The target is a bacterial TfoX N-terminal domain-containing protein, possibly one domain of a longer chain. Its site spans several strands and the loops between them, mixing aromatic and aliphatic side chains with polar and charged ones.

Target sequence: MKTPASSNRPRPDPEFPAWVCEQLAELPALKSRPMFGAHGLYSGETFFGIVWQGTLYFRTSPATVADYDAADAGWFQPNPQQALKTYREVPTKVLDHRATLVAWARRALVS

The binder is an antibody Fv, numbered sequentially along each chain.

Starting sequence: VH: EVQLQQSGAELVKPGASVKLSCTASGFSIYSYGMHWVKQRPEQGLEWIGRIDLKDRDIKYDPKFQGKATITADTSSNSAYLQLSSLTSEDTAVYYCSRSGPVVGLDYWGQGTLVTVSA VL: DIQMTQSPSSLSASLGGKVTITCKASQDIYEFLAWYQHKPGKGPRLLIHYADYLQPGIPSRFSGSGSGRDYSFSISNLEPEDIATYYCLQILDSFTFGGGTKLEIK

Predicted structure:
Amino acid sequence: MKTPASSNRPRPDPEFPAWVCEQLAELPALKSRPMFGAHGLYSGETFFGIVWQGTLYFRTSPATVADYDAADAGWFQPNPQQALKTYREVPTKVLDHRATLVAWARRALVS
Amino acid sequence: EVQLQQSGAELVKPGASVKLSCTASGFSIYSYGMHWVKQRPEQGLEWIGRIDLKDRDIKYDPKFQGKATITADTSSNSAYLQLSSLTSEDTAVYYCSRSGPVVGLDYWGQGTLVTVSA
Amino acid sequence: DIQMTQSPSSLSASLGGKVTITCKASQDIYEFLAWYQHKPGKGPRLLIHYADYLQPGIPSRFSGSGSGRDYSFSISNLEPEDIATYYCLQILDSFTFGGGTKLEIK
């Protein structure tokens, strides 16, 4: 199955949050909650990610941030004054491989 | 220039309803959450709820369910708060504000005083 | 439902001094917390977002810190204009204000 971003770039797509949830369905009690133009991702009560405008961001920690830096990942910035630099864009290569995406999500959960 | 202009003060009788307005300029209310906040005399700020037009979602704090109704009109770029079955507990200043994704309430209206008096 | 416990409810301090206000959340809020200043007759003013990011135009004597459930807000070099009530707000899920802290300067 091809991802919604078959050009290797997520696009704004009302179905992208649902697609992300399908890829991450093996996480315990996975859910997505609307956050005005974005969606917050939870496993049980643990918040670990944000979906906004066709892009997926994971919460990072000192243990994980280097992998995002190596991929030159951007960060979540909903406006010029508010950059949440601990939330980093999930690289396209990670999005394209479900097992890798789940592994990165599990690392975001233990932060 | 982001601005939120609220309607003027209201003096209303118990049991009546009132509808307050908040008109935005400098942004589209379709793109931001529009929130209402209550402050009674000598009490703190209380979040009433929000309307999120893009996600088609309206959420209320449980203590305002049945009391408050939040609506919006993109053609006038305005959000509204209707308060029903007014009592003295509804005498307060009501603020509108906006939010973006996971961001706080960054711009606020000037507040509207509602006084419920027999 | 996320509860916010703000302390103290009031405090008094000298000009040029420093004060610290705390908020404790009933669960981890992942730094989705903002601090507001509120003066009578005006709408609240956003000072700090995401726990420690100072809003543009706010003096550097205002600061925030914290993580998990425990957050702090400080004002150094207190000035007369700082007389106000201060609130924390969690913005993770359904917004919840702390109870507020009334600051007086003696």
């Amino acid at each position: 199955m091809k991802t919604p971003a078959s050009s290797n770039r997520p696009r704004p797509d009302p179905e992208f949050p649902a697609w992300v949830c399908e890829q991450l369905a093996e996480l315990p009690a996975l859910k997505s909650r609307p956050m005005f133009g974005a969606h917050g991702l939870y496993s049980g009560e643990t918040f670990f990610g944000i979906v906004w405008q066709g892009t997926l961001y994971f919460r990072t920690s000192p243990a994980t941030v280097a992998d995002y830096d190596a991929a030159d990942a951007g960060w979540f910035q909903p406006n010029p004054q508010q950059a949440l630099k601990t939330y980093r864009e999930v690289p396209t290569k990670v999005l394209d491989h479900r097992a890798t995406l789940v592994a990165w999500a599990r690392r975001a959960l233990v932060s | 220039e982001v601005q939120l202009q609220q309607s003027g003060a209201e003096l209303v009788k118990p049991g009546a309803s009132v509808k307050l307005s908040c008109t935005a300029s400098g942004f589209s209310i379709y793109s931001y959450g529009m929130h209402w906040v209550k402050q009674r005399p000598e009490q703190g700020l209380e979040w009433i709820g929000r309307i999120d037009l893009k996600d088609r979602d309206i959420k209320y704090d449980p203590k305002f369910q049945g009391k408050a109704t939040i609506t919006a009109d993109t053609s006038s770029n305005s959000a509204y708060l209707q308060l029903s079955s007014l009592t003295s507990e509804d005498t307060a200043v009501y603020y509108c504000s906006r939010s973006g994704p996971v961001v706080g309430l960054d711009y606020w209206g000037q507040g509207t005083l509602v006084t419920v008096s027999a | 439902d996320i509860q916010m416990t703000q302390s103290p409810s009031s405090l008094s301090a000298s000009l040029g001094g420093k004060v610290t206000i705390t908020c404790k959340a009933s669960q981890d809020i992942y730094e989705f917390l903002a601090w507001y200043q509120h003066k009578p007759g005006k709408g609240p003013r956003l000072l700090i977002h995401y726990a420690d990011y100072l809003q543009p135009g706010i003096p550097s004597r205002f600061s925030g810190s914290g993580s998990g459930r425990d957050y702090s807000f400080s004002i150094s070099n207190l000035e007369p204009e700082d007389i106000a009530t201060y609130y924390c707000l969690q913005i993770l899920d359904s917004f919840t204000f702390g109870g507020g802290t009334k600051l007086e300067i003696k």

Every structure and binding outcome here is computed, and nothing has been measured. In the starting model, the heavy chain lies against target P34, M35, F36, W52, F76 and Q82. The light chain meets target F47, L84 and Y87 and forms salt bridges with R33 and R59. Each variant is compared with the parent sequence, the best design up to that point.

## Variant 1

Heavy-chain Y32S + light-chain Y50V is predicted to impair binding. Light-chain Y50, in CDR-L2, packs against target L84 and Y87 and hydrogen-bonds to T86, whereas valine reaches only L84. In CDR-H1, Y32 has no steady contact and serine merely grazes target F36. Losing the light-chain ring and hydroxyl is a plausible cause, though either swap could contribute. Both are dropped.

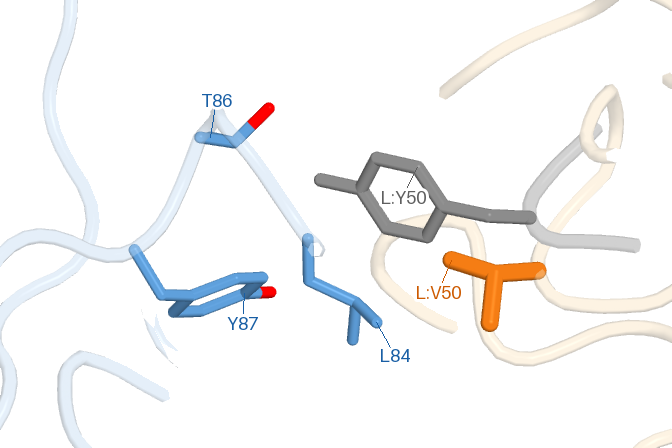
Light-chain Y50V beside target L84, T86 and Y87, with the old side chain gray, the new one orange and the target's residues blue. Dashes in these pictures mark polar contacts in a single prediction; the text follows the consensus of the predictions, so the two can differ.

## Variant 2

With light-chain Y30I, predicted affinity decreases sharply. This CDR-L1 tyrosine packs against target F47 and R59 and hydrogen-bonds to the F47 backbone. With isoleucine, the antibody can no longer be placed reliably. A short, branched side chain probably cannot replace a long, flat one with a polar tip, and Y30 stays.

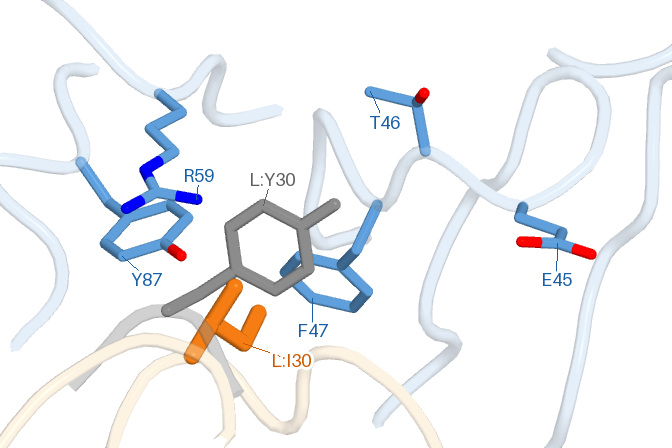
Light-chain Y30I with target E45, T46, F47, R59 and Y87.

## Variant 3

Heavy-chain I29W + D52M is predicted to impair binding severely. Position 29, in CDR-H1, has no steady target contact with either residue. At position 52, in CDR-H2, methionine rests against target F36 as aspartate does. These contacts do not explain the loss, although a bulky tryptophan might distort its own loop. Neither swap is kept.

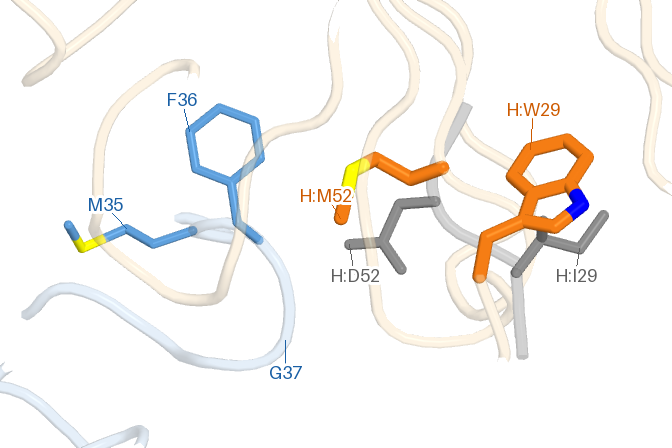
Heavy-chain D52M and I29W near target M35, F36 and G37.

## Variant 4

Heavy-chain V103I leaves predicted affinity essentially unchanged. The slightly longer CDR-H3 side chain trades packing on target Q82 for packing on P78. Meanwhile, light-chain H49 gains a hydrogen bond to Q82, and light-chain Y30 loses its packing on target R59. The gains and losses seem to cancel, and the parent sequence stands.

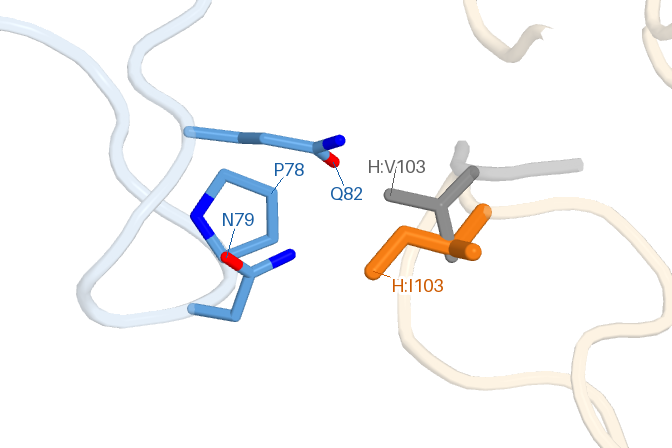
Heavy-chain V103I with target P78, N79 and Q82.

## Variant 5

Heavy-chain S31L makes no appreciable difference to predicted binding. Neither residue at this CDR-H1 position touches the target steadily, so the added hydrophobic surface apparently has nothing to cover. Light-chain Y50 slips off target Y87 at no evident cost. The swap is not carried forward.

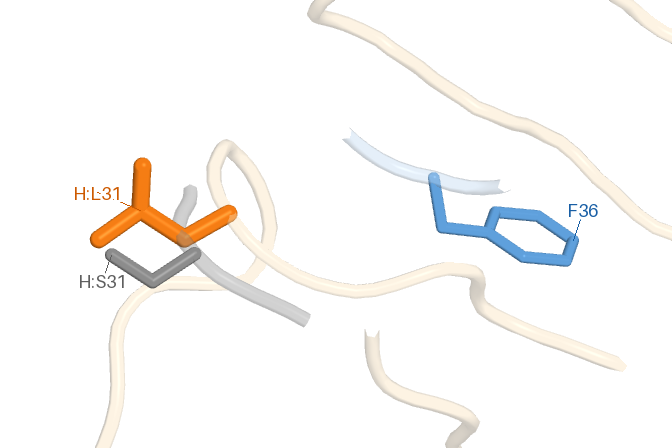
Heavy-chain S31L and target F36.

## Variant 6

For heavy-chain Y32H, predicted affinity holds about level. Histidine, like the tyrosine it replaces in CDR-H1, makes no steady contact. The hydrogen bond from light-chain H49 to target Q82 appears again, evidently too little to matter alone. The parent sequence keeps its tyrosine.

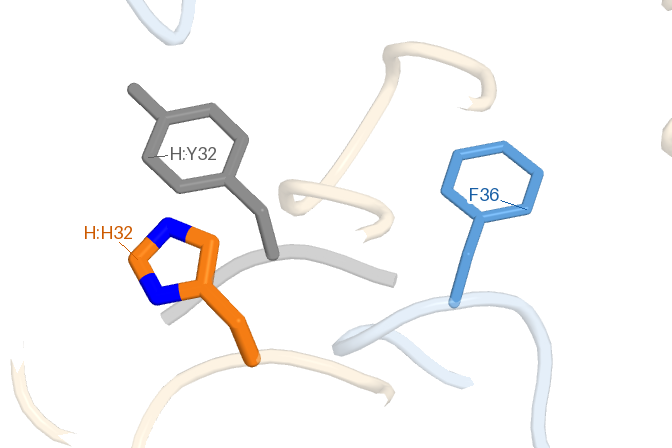
Heavy-chain Y32H and target F36.

## Variant 7

Heavy-chain G100N is predicted to impair binding. In CDR-H3, both glycine and asparagine only brush target F36. Light-chain H49 gains its bond to target Q82, but heavy-chain V102 leaves target M35 and light-chain Y53 loses its hydrogen bond to the target A83 backbone. Asparagine may disturb the loop without finding a partner of its own, and it is set aside.

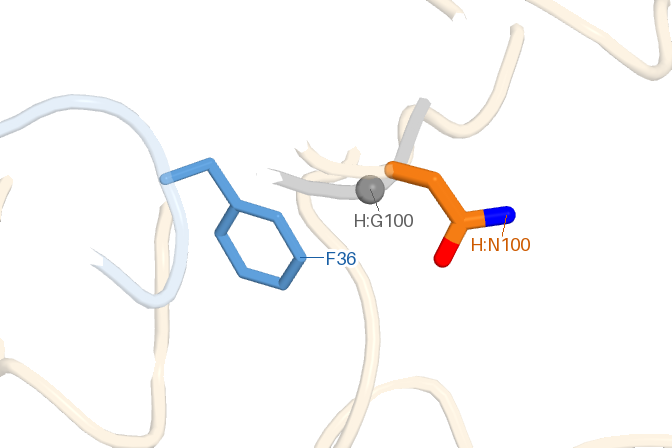
Heavy-chain G100N next to target F36.

## Variant 8

Predicted affinity decreases steeply with heavy-chain P101I + light-chain Y30L. In the parent sequence, P101 in CDR-H3 lies against target F36 and W52, while Y30 engages target F47 and R59. The variant has no dependable pose from which to read new contacts. Since replacing Y30 alone was already very costly, its loss could account for the result, leaving the effect of P101I unknown. The pair is discarded.

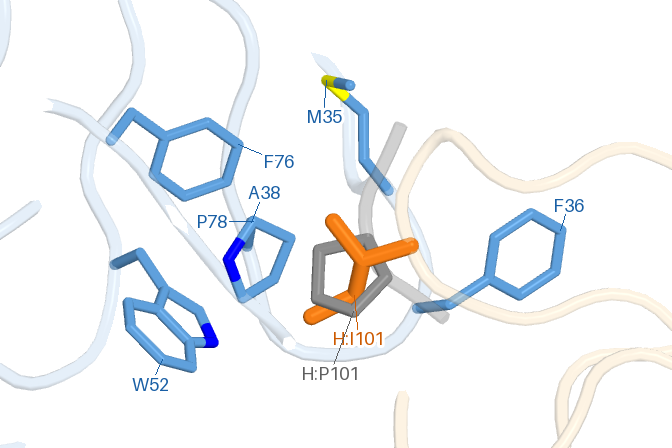
Heavy-chain P101I among target M35, F36, A38, W52, F76 and P78.

## Variant 9

Heavy-chain S99E + light-chain Y53F is predicted to improve binding. In CDR-H3, glutamate only grazes target F36, as serine does. In CDR-L2, removing the tyrosine hydroxyl gives up the hydrogen bond to the target A83 backbone, and the phenylalanine ring packs on target Q82 instead.

The wider interface adjusts too. Heavy-chain D57 now packs on target P34, and light-chain H49 hydrogen-bonds to Q82. Heavy-chain V102 leaves target M35, light-chain Y50 leaves target Y87, and light-chain E31 loses its salt bridge with target R59. A closer fit around Q82 may outweigh these losses, but neither swap can be credited alone. This becomes the parent sequence.

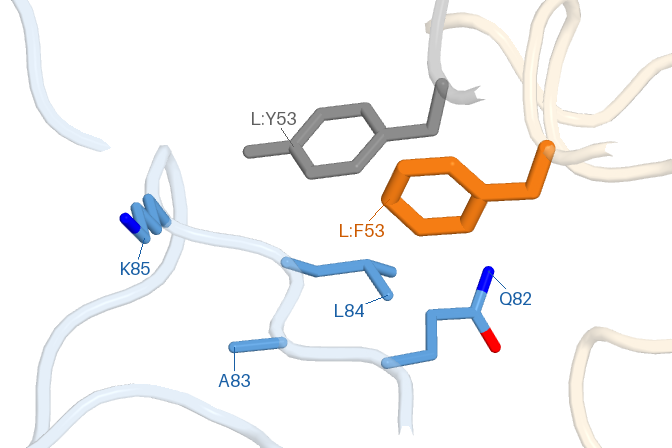
Light-chain Y53F with target Q82, A83, L84 and K85.

## Variant 10

Heavy-chain G33Q + light-chain L92F brings a large decrease in predicted affinity. G33, in CDR-H1, sits just at the edge of target F36, and L92, in CDR-L3, packs against target F47. With both enlarged, no convincing complex emerges. Crowding at either position is a reasonable guess, and both swaps are dropped.

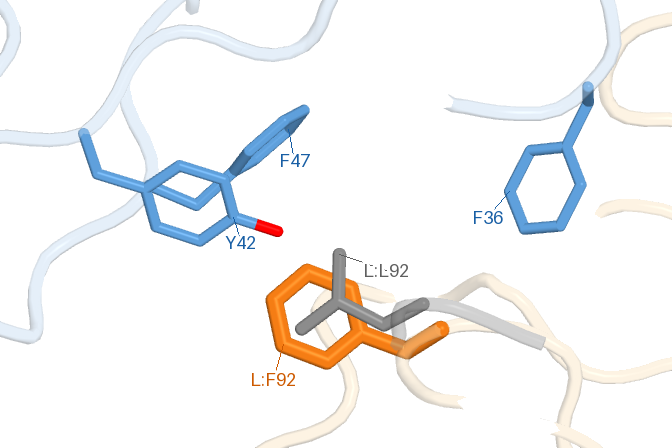
Light-chain L92F with target F36, Y42 and F47.

## Variant 11

Heavy-chain D57L + V102D is predicted to impair binding greatly. D57, in CDR-H2, rests on target P34, while V102, in CDR-H3, nestles against target F76, P78 and L84. The variant's position on the target is uncertain. Burying a carboxylate among those nonpolar residues should be costly, which makes V102D the likelier cause, though it is not tested alone. The parent sequence is retained.

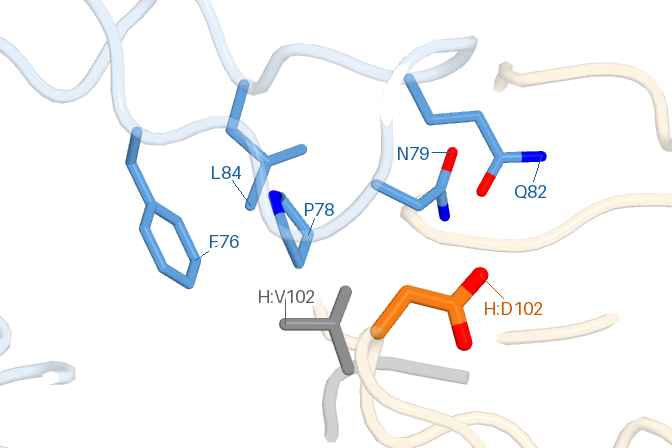
Heavy-chain V102D with target F76, P78, N79, Q82 and L84.

## Variant 12

With heavy-chain R50M + light-chain F32I, predicted affinity decreases heavily. R50, in CDR-H2, hydrogen-bonds to the target P34 backbone, and F32, in CDR-L1, spans target M35, F47 and L84. The new side chains cannot be inspected in a trustworthy pose. Methionine lacks arginine's hydrogen-bond donors and isoleucine lacks the ring's breadth, so either could be responsible. Neither goes forward.

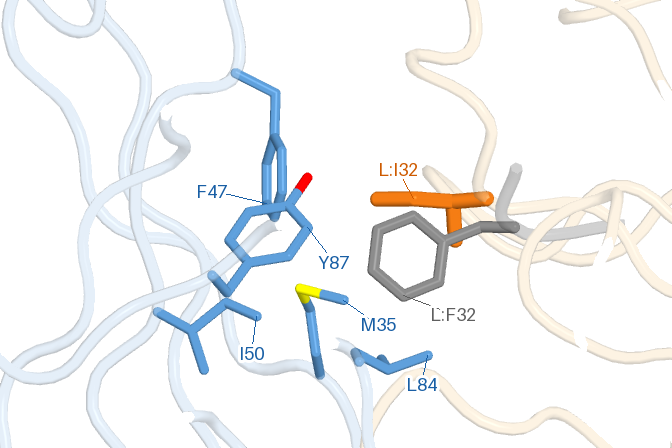
Light-chain F32I among target M35, F47, I50, L84 and Y87.

## Variant 13

Heavy-chain P101I is predicted to improve binding. In the current parent sequence, this CDR-H3 proline only skims target F36 and P78. Isoleucine packs properly against target W52 and P78, probably because it reaches farther into this nonpolar patch. The gain also points to light-chain Y30L as the trouble in variant 8, although that variant had a different parent sequence. I101 is carried forward.

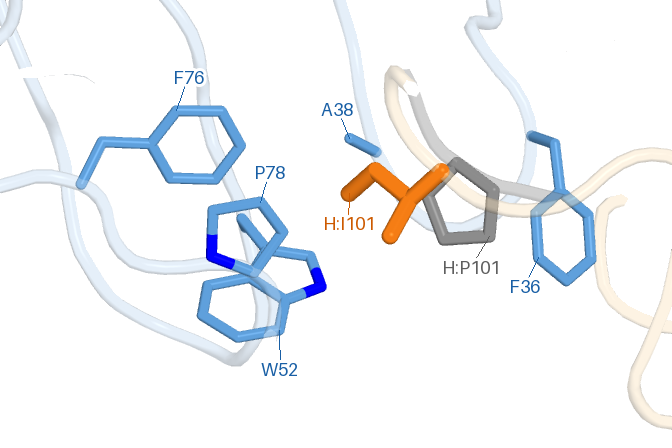
Heavy-chain P101I with target F36, A38, W52, F76 and P78.

## Variant 14

Predicted affinity increases with heavy-chain G100Q + light-chain F95S. Neither original residue makes steady contact in the parent sequence. Glutamine now hydrogen-bonds from CDR-H3 to target N79, and serine in CDR-L3 lightly touches target F36. That ring also gains packing from heavy-chain H35, I101 and L105, while losing heavy-chain Y32.

Glutamine's extra methylene may give it the reach that asparagine lacked in variant 7, and removing the light-chain phenylalanine may make room for F36 between the chains. The two effects cannot be separated. Both swaps enter the parent sequence.

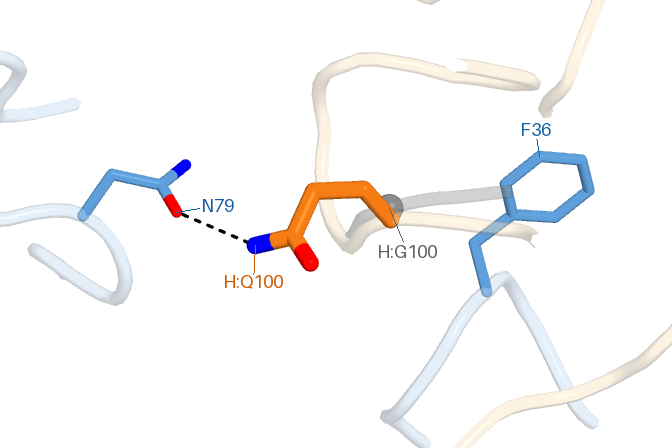
Heavy-chain G100Q with target F36 and N79.

## Variant 15

Light-chain I91V is predicted to impair binding. This CDR-L3 isoleucine packs against target F36, and valine, one carbon smaller, loses that contact. Heavy-chain L105 also comes away from F36, and heavy-chain I101 leaves target F36 and P78 while picking up A38. A small trim seems to loosen the whole pocket, so I91 stays.

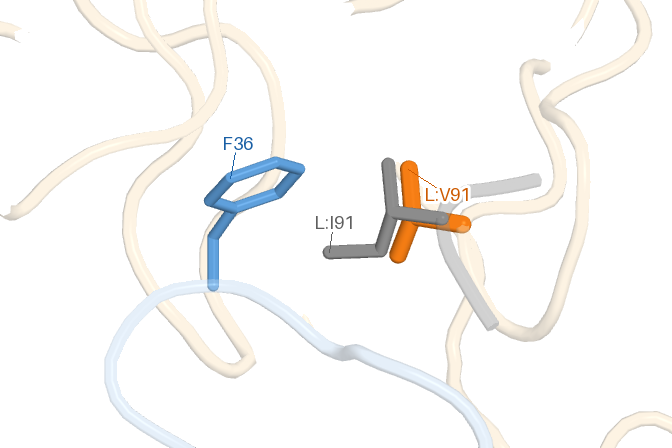
Light-chain I91V beside target F36.

## Variant 16

With heavy-chain E99Y, predicted affinity decreases. By now, E99 in CDR-H3 both packs on target F36 and hydrogen-bonds to the target G37 backbone. Tyrosine keeps the packing but loses the bond, and heavy-chain I101, heavy-chain L105 and light-chain I91 all lose hold of F36. The bulkier ring probably unseats F36 from its pocket. Glutamate is retained.

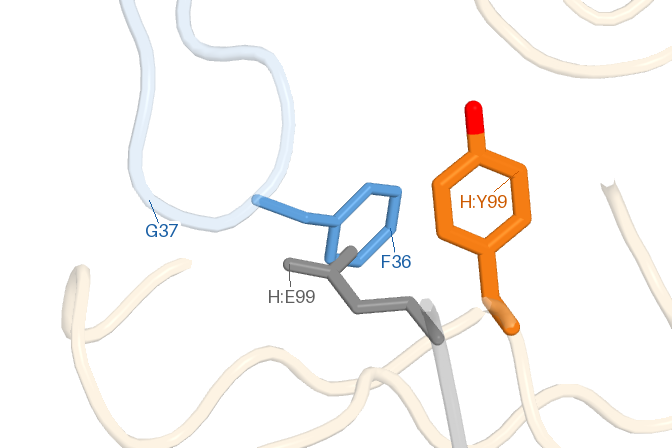
Heavy-chain E99Y with target F36 and G37.

## Variant 17

Light-chain Y50P is predicted to impair binding drastically. Proline packs on target L84 as tyrosine does, but the antibody shifts on the target. Heavy-chain H35 and L105 lose target F36, which instead packs against heavy-chain R50 and D52 and hydrogen-bonds to D52 through its backbone. Light-chain H49 loses its hydrogen bond to target Q82. Proline may distort CDR-L2, or the tyrosine's bulk may help set the antibody's angle, which would also fit variant 1. The swap is rejected.

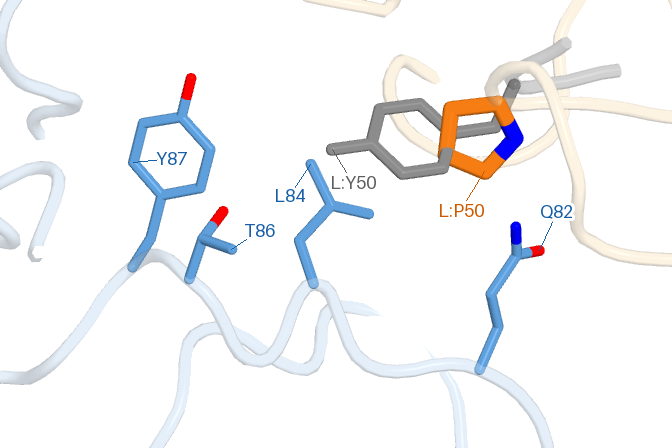
Light-chain Y50P with target Q82, L84, T86 and Y87.

## What the target wants

The best design overall is variant 14, which carries heavy-chain S99E + G100Q + P101I and light-chain Y53F + F95S. Its predicted binding is far better than that of the starting antibody, and its interface is modelled with confidence.

Final sequence: VH: EVQLQQSGAELVKPGASVKLSCTASGFSIYSYGMHWVKQRPEQGLEWIGRIDLKDRDIKYDPKFQGKATITADTSSNSAYLQLSSLTSEDTAVYYCSREQIVVGLDYWGQGTLVTVSA VL: DIQMTQSPSSLSASLGGKVTITCKASQDIYEFLAWYQHKPGKGPRLLIHYADFLQPGIPSRFSGSGSGRDYSFSISNLEPEDIATYYCLQILDSSTFGGGTKLEIK

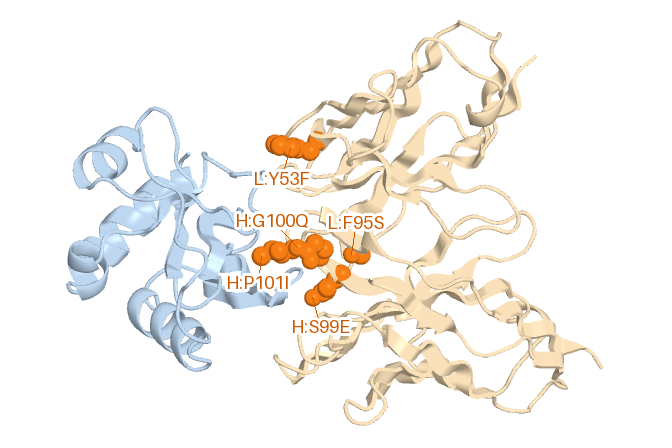
The whole final complex, with the target pale blue, the binder pale orange and the side chains that differ from the start as orange spheres.

The predictions favor a snug pocket around target F36, lined by heavy-chain H35, E99, I101 and L105 and light-chain I91. CDR-H3 does best with polar residues followed by aliphatic ones. E99 and Q100 hydrogen-bond to the target G37 backbone and N79, respectively. I101 covers target W52, F76 and P78 and bonds to N79 through its own backbone, while V102 meets target F76 and L84.

On the light chain, the predictions favor aromatic rings: Y30 on target F47 and R59, with its bond to the F47 backbone; F32 across target M35, F47 and L84; Y50 on L84; and F53 beside H49 on target Q82. Light-chain L92 against target Y42 and F47, the salt bridge from light-chain D93 to target R33, and heavy-chain D57 on target P34 complete the interface.

The clearest things to avoid are an aliphatic residue at light-chain 30, proline at light-chain 50, a smaller side chain at light-chain 91, and tyrosine at heavy-chain 99. Charge at heavy-chain 102, added bulk at heavy-chain 33 or light-chain 92, and loss of the light-chain F32 ring also look unfavorable, though that evidence comes only from paired swaps. Heavy-chain S31L, Y32H and V103I are tolerated but bring no predicted gain.